The target is a DUF4406 domain-containing protein from Oxalobacteraceae, possibly one domain of the full protein. Its site is a helix face with neighboring loops.

Target sequence: MKVYIAGPMTGLPGLNFPAFHVATAELRAQGHTVINPAEVNPDQTTSWEECMRRDIAELVTCDRIHLLPGWEVSRGATLEHHIATQLSLAVTLHPA

Starting minibinder, 85 residues: LERVIRIVATVLEEQLGLKPRQSPRELRFFGQTILAAAELFGLSKRDTYRVAREQARRFNVTRREMENLLREILGWTDEDIRRNR

Modelled complex:
Amino acid sequence: MKVYIAGPMTGLPGLNFPAFHVATAELRAQGHTVINPAEVNPDQTTSWEECMRRDIAELVTCDRIHLLPGWEVSRGATLEHHIATQLSLAVTLHPA
Amino acid sequence: LERVIRIVATVLEEQLGLKPRQSPRELRFFGQTILAAAELFGLSKRDTYRVAREQARRFNVTRREMENLLREILGWTDEDIRRNR
């Protein structure tokens, strides 16, 4: 499957990139194609709006959104979750 | 558990590299990666300690540094460390 990873970044240490990278490595090891936002927007100086434009463009091509812990309090992740739901993508929650 | 160890090693190798010493920033990334793996894979504390120990040896993080990261980043108590060593 082509899987988009969503989760909190802003305000977390290292923009929470370790969690995105670990989830990406696991899903790729399972044979999935993974869109990792930390790889889409590696430059931490890129504006929130520009990052979201690039991320949404990738999200709409995916079959599934995979939600990392803490996604519920993230402005970007909740927006991406809403879009994915409206587009009928499969939704998986990463268990705690 | 061997699969989790390989996944974490892949991430750390890409982001830290093999060095004689890791900087404080790199040590934080190491600890954050261990935390992320523990949460994402639902690891017990025993399995988390094993993963941390295997990666510490590979990436030249001392046991003392690793255990400090378990306390500071993962919130472990001294008893948690002793019980899972």

The starting binder covers the target helix from P18 to E26 and also reaches P69 and H94. All structures here are computed, and the effects on binding are estimates that no experiment has tested. Each step alters the incumbent, the best design so far, and every change names a binder residue.

Q: R3 forms a salt bridge with target E26, and A36 rests against target P18 and A19. Is R3N+A36Y worth making?

A: Probably not; predicted binding falls sharply, and no reliable binding position emerges. Losing the charge pair or crowding the target helix could each be responsible.

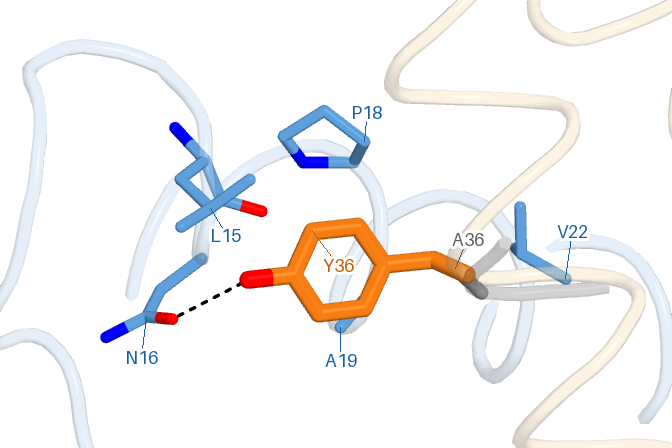
A36Y beside target P18 and A19, with the old side chain gray, the new one orange and target residues blue. Here and below, any dashes link polar atoms that lie close in one sampled model; the text goes by what most predictions agree on, which may be fewer bonds.

Q: F29 and A36 meet target P18, while F41 lies against target V22 and E26. Is binding gained or reduced with F29V+A36W+F41Y?

A: Greatly reduced, by prediction. The binder's placement becomes uncertain, perhaps because tryptophan cannot fit where alanine sat.

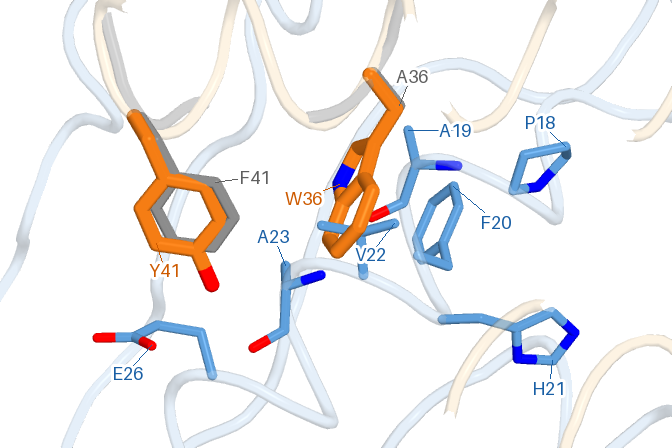
A36W+F41Y overlaid on the incumbent's pose, near target P18, A19, V22 and E26.

Q: Neither loop residue S23 nor helix 3 residue D47 steadily touches the target. How would binding shift with S23N+D47E?

A: It is predicted to weaken greatly, with no dependable complex. The contacts do not explain this.

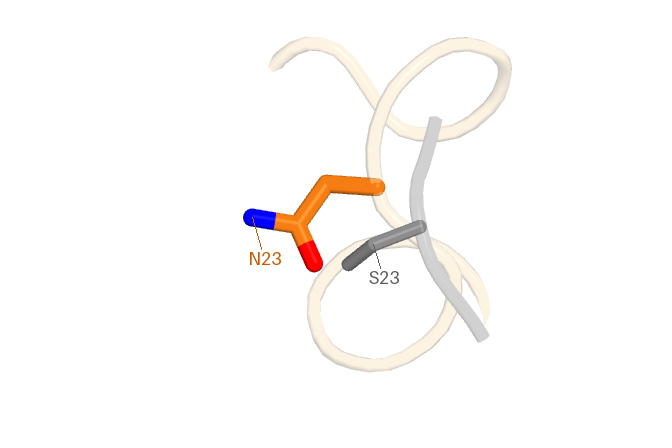
S23N overlaid on the incumbent's pose, with no target residue nearby.

Q: Q32 touches target P18, L40 sits among target A19, V22, P69 and H94, and N84 has no steady partner. What happens to affinity with Q32L+L40E+N84F?

A: Predicted affinity falls steeply, and the docking is unresolved. Burying glutamate's charge in a largely nonpolar patch is a plausible cause.

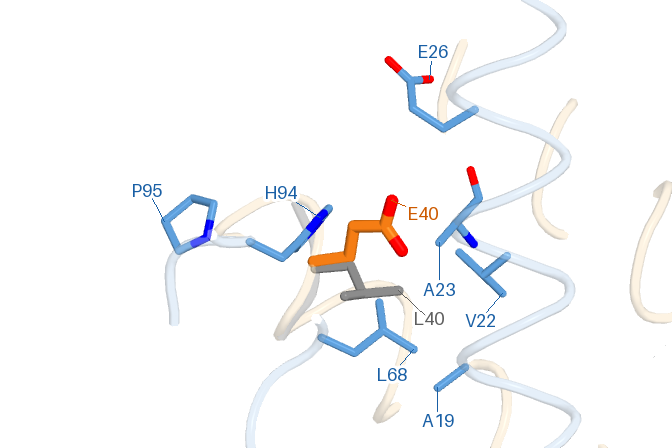
L40E overlaid on the incumbent's pose, near target A19, V22 and H94.

Q: On helix 2, Q32 meets target P18 and E39 has no steady contact. Would Q32K+E39L make a poorer binder?

A: Yes, a poorer one is predicted, with no trustworthy placement. Lysine may suit the nonpolar proline ring badly, though its effect is not isolated.

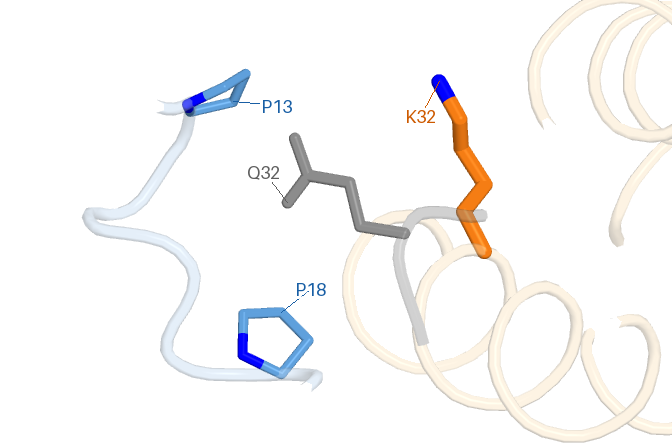
Q32K overlaid on the incumbent's pose, near target P13 and P18.

Q: T10 has no steady contact, while L40 touches target A19, V22, P69 and H94, making a backbone hydrogen bond to the last. Is T10V+L40F worthwhile?

A: Probably, yes. A gain in binding is predicted, and both changes enter the incumbent. V10 grazes target A25. F40 keeps the hydrogen bond and lies against target V22, A23, E26 and H94. Its broad ring may fill the space between the helix and the terminal loop better, although V10 could also contribute.

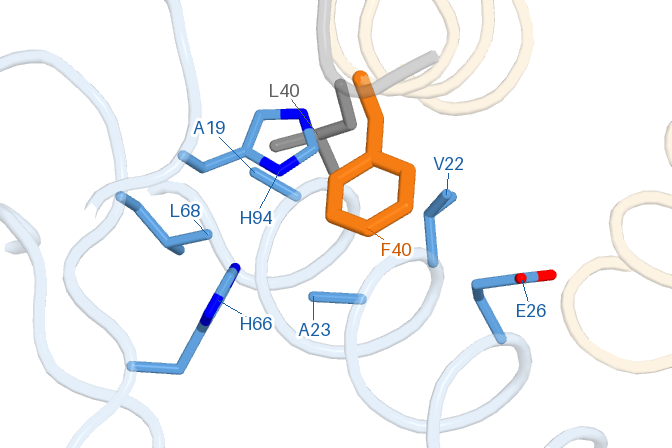
L40F among target V22, A23, E26 and H94.

Q: F29, Q32 and A36 surround target P18, with F29 also reaching target H21. Is binding gained or reduced with F29L+Q32M+A36G?

A: Heavily reduced in the prediction, which finds no convincing arrangement. Smaller side chains may lose packing, and glycine may loosen helix 2.

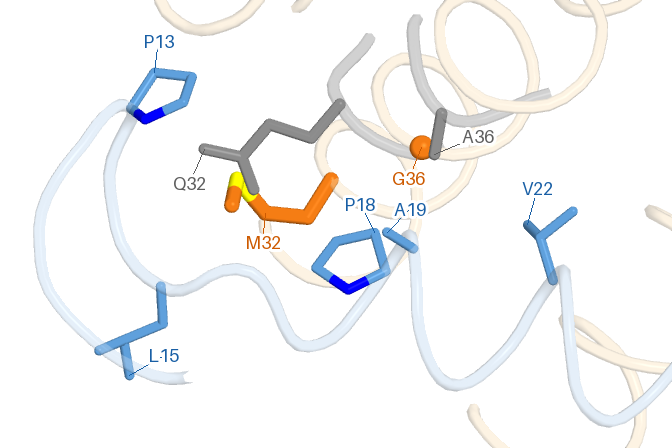
Q32M+A36G near target P13, P18 and A19.

Q: R3 pairs with target E26, while Q32 and A36 contact target P18. How would binding shift with R3I+Q32M+A36W?

A: A large weakening is expected, and the docking is uncertain. As in the first step, a lost salt bridge accompanies bulk at position 36, so either could be at fault.

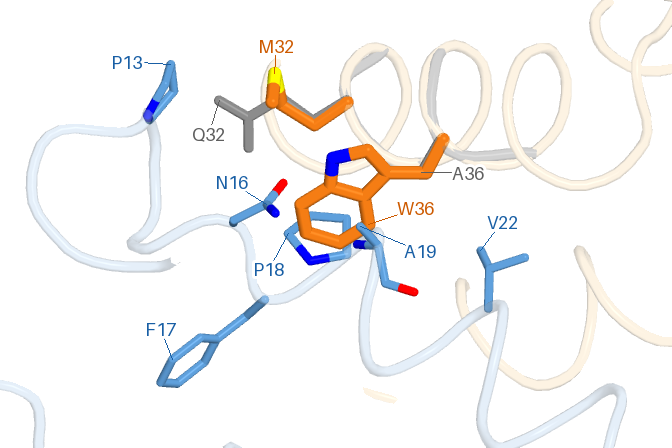
Q32M+A36W overlaid on the incumbent's pose, near target P13, P18 and A19.

Q: Q32 touches target P18, F41 touches target V22 and E26, and Q55 has no steady partner. What happens to affinity with Q32L+F41Y+Q55L?

A: Predicted affinity rises, and all three changes are kept. L32 spans target P13 and P18, Y41 rests on target E26 and hydrogen bonds to it, and L55 makes no steady contact. Leucine plausibly suits the two proline rings, while tyrosine offers the carboxylate a hydroxyl. Both appeared earlier in losing combinations, which suggests that a loss need not condemn every change in it.

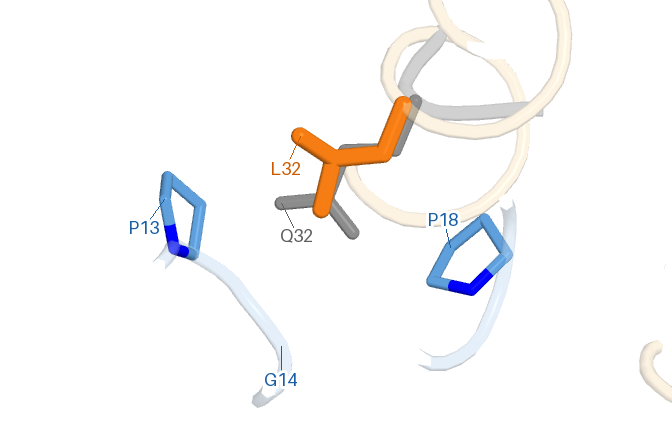
Q32L beside target P13, G14 and P18.

Q: R28 brushes target P13, F29 covers target P18 and H21, and Y41 hydrogen bonds to target E26. Would R28Y+F29V+Y41G make a poorer binder?

A: Yes, a far poorer one by prediction, with no reliable placement. Stripping the rings from positions 29 and 41 probably removes support at both ends of the site.

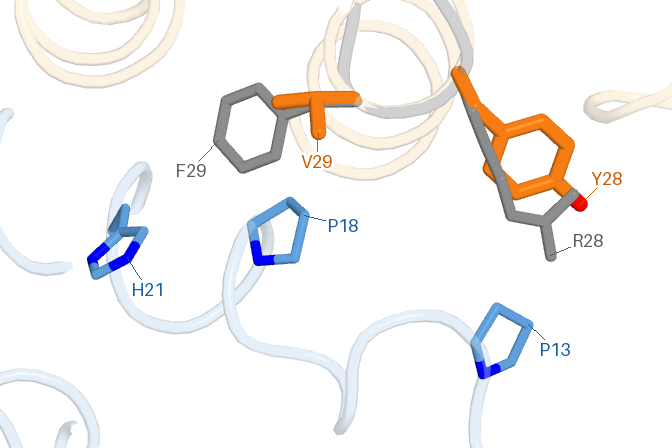
R28Y+F29V overlaid on the incumbent's pose, near target P13, P18 and H21.

Q: F29 meets target P18 and H21, F40 meets target V22, A23 and E26, and Y41 bonds to that same glutamate. Is F29Q+F40Y+Y41I worth making?

A: Probably not; computed binding drops sharply and the complex is unresolved. Isoleucine cannot supply tyrosine's hydrogen bond, and added polarity at 29 and 40 may disturb packing.

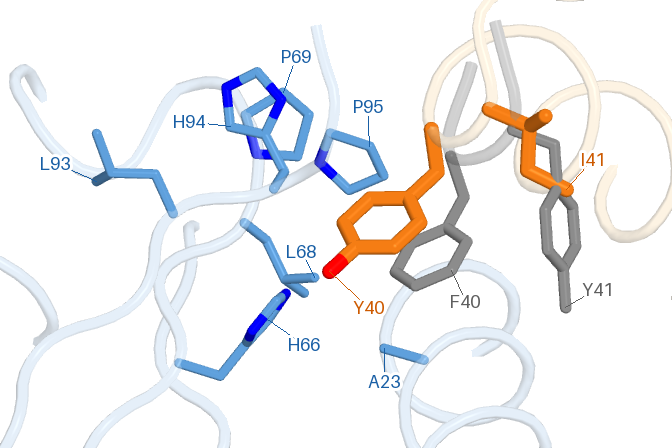
F40Y+Y41I overlaid on the incumbent's pose, near target A23, H66 and H94.

Q: R3 pairs with target E26, V11 touches target H21 and V22, and F40 lies over target V22, A23 and E26. Is binding gained or reduced with R3Q+V11T+F40I?

A: Much reduced, as modeled, with no clear binding position. Losing the charge pair and some nonpolar surface together may be too costly.

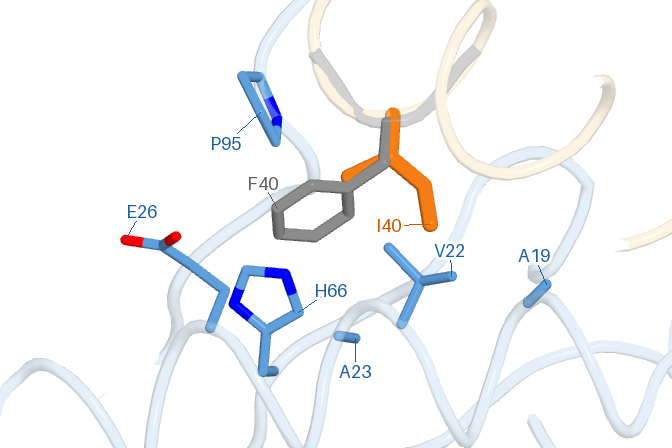
F40I overlaid on the incumbent's pose, near target V22, A23 and E26.

Q: A36 sits against target P18 and A19, A37 grazes target V22, and F40 covers target V22, A23 and E26. How would binding shift with A36I+A37L+F40L?

A: It is expected to weaken greatly, and no dependable docking emerges. Enlarging both alanines may push helix 2 away from the target.

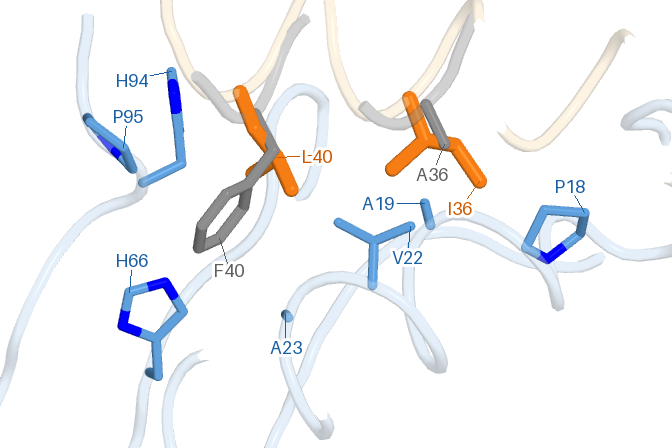
A36I+F40L overlaid on the incumbent's pose, near target P18, A19, V22 and H94.

Q: F40 contacts target V22, A23 and E26, while R58 and N84 have no steady partners. What happens to affinity with F40M+R58K+N84Y?

A: Predicted affinity holds about steady, so the incumbent stays. M40 reaches the same residues plus target H94, while K58 and Y84 make no steady contact. A long, flexible, nonpolar side chain can apparently stand in for the ring.

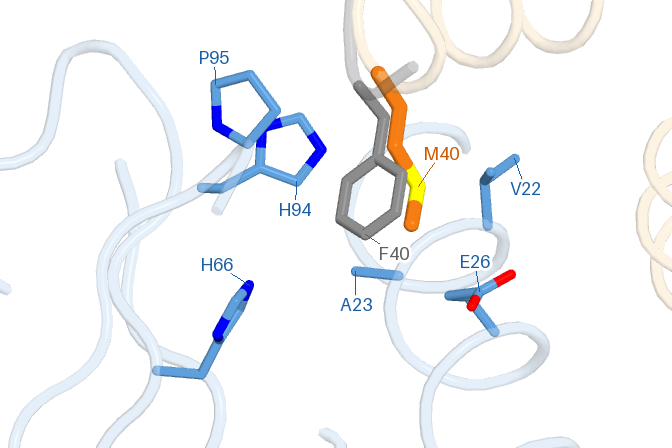
F40M among target V22, A23, E26 and H94.

Q: R28 and E39 lightly touch target P13 and P95, respectively, and F29 covers target P18 and H21. Would R28E+F29I+E39F make a poorer binder?

A: Yes, a much poorer one is predicted. E28 still brushes target P13, F39 meets target P69, and binder L16 now contacts target P18 and H21, but I29 has no steady contact. The new packing may fail to replace that of the F29 ring.

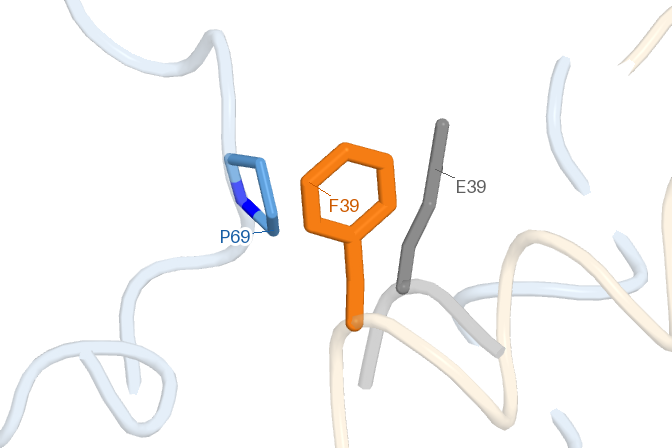
E39F beside target P69.

Q: Neither loop residue L18 nor helix 5 residue E79 steadily contacts the target. Is L18G+E79S worthwhile?

A: Probably, yes; binding is predicted to improve, and both changes carry forward. Neither new residue engages the target, so the contacts leave the gain unexplained.

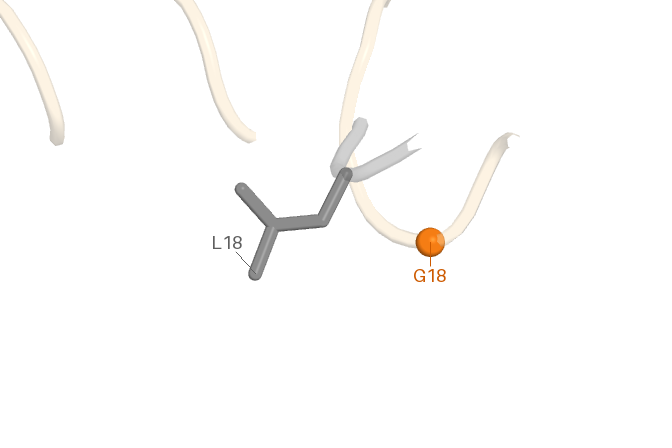
L18G, with no target residue nearby.

Q: L35 on helix 2, G42 in the following loop and D47 on helix 3 all lack steady target contacts. Is binding gained or reduced with L35K+G42R+D47E?

A: Gained, by prediction, and this becomes the incumbent. R42 hydrogen bonds to the backbone of target A96, while K35 and E47 have no steady partners. Arginine's reach may add an anchor at the end of the target chain, although its contribution is not isolated.

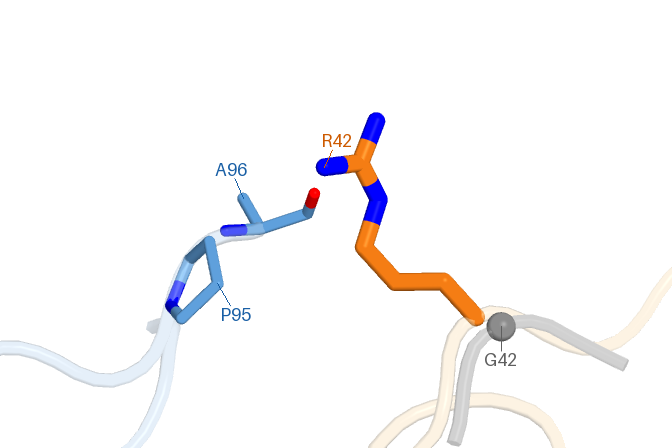
G42R beside target P95 and A96.

The best design overall carries T10V+L18G+Q32L+L35K+L40F+F41Y+G42R+D47E+Q55L+E79S. It is predicted to bind far better than the start, with a confidently modeled interface.

Final sequence: LERVIRIVAVVLEEQLGGKPRQSPRELRFFGLTIKAAAEFYRLSKRETYRVARELARRFNVTRREMENLLREILGWTDSDIRRNR

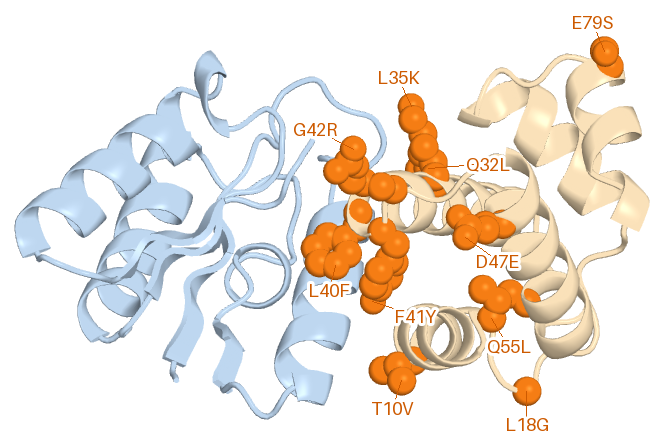
The final complex, with the target pale blue, the binder pale orange and side chains that differ from the start as orange spheres.

Against this target, the predictions favor a nonpolar binder face with polar anchors at its edge. Binder I7 and V11 lie along the target helix, aromatic F29 meets target H21, L32 spans target P13 and P18, and small A36 fits against target P18 and A19. Position 40 suits phenylalanine or methionine between target V22 and H94. Binder R3 and Y41 offer target E26 a positive charge and a hydroxyl, while R42 reaches the backbone of target A96.

The predictions disfavor replacing A36 with bulk or glycine, removing the F29 ring, putting a negative charge at 40, and giving up either polar partner of target E26. Each warning comes from combined changes, so the cost of any single one remains an inference.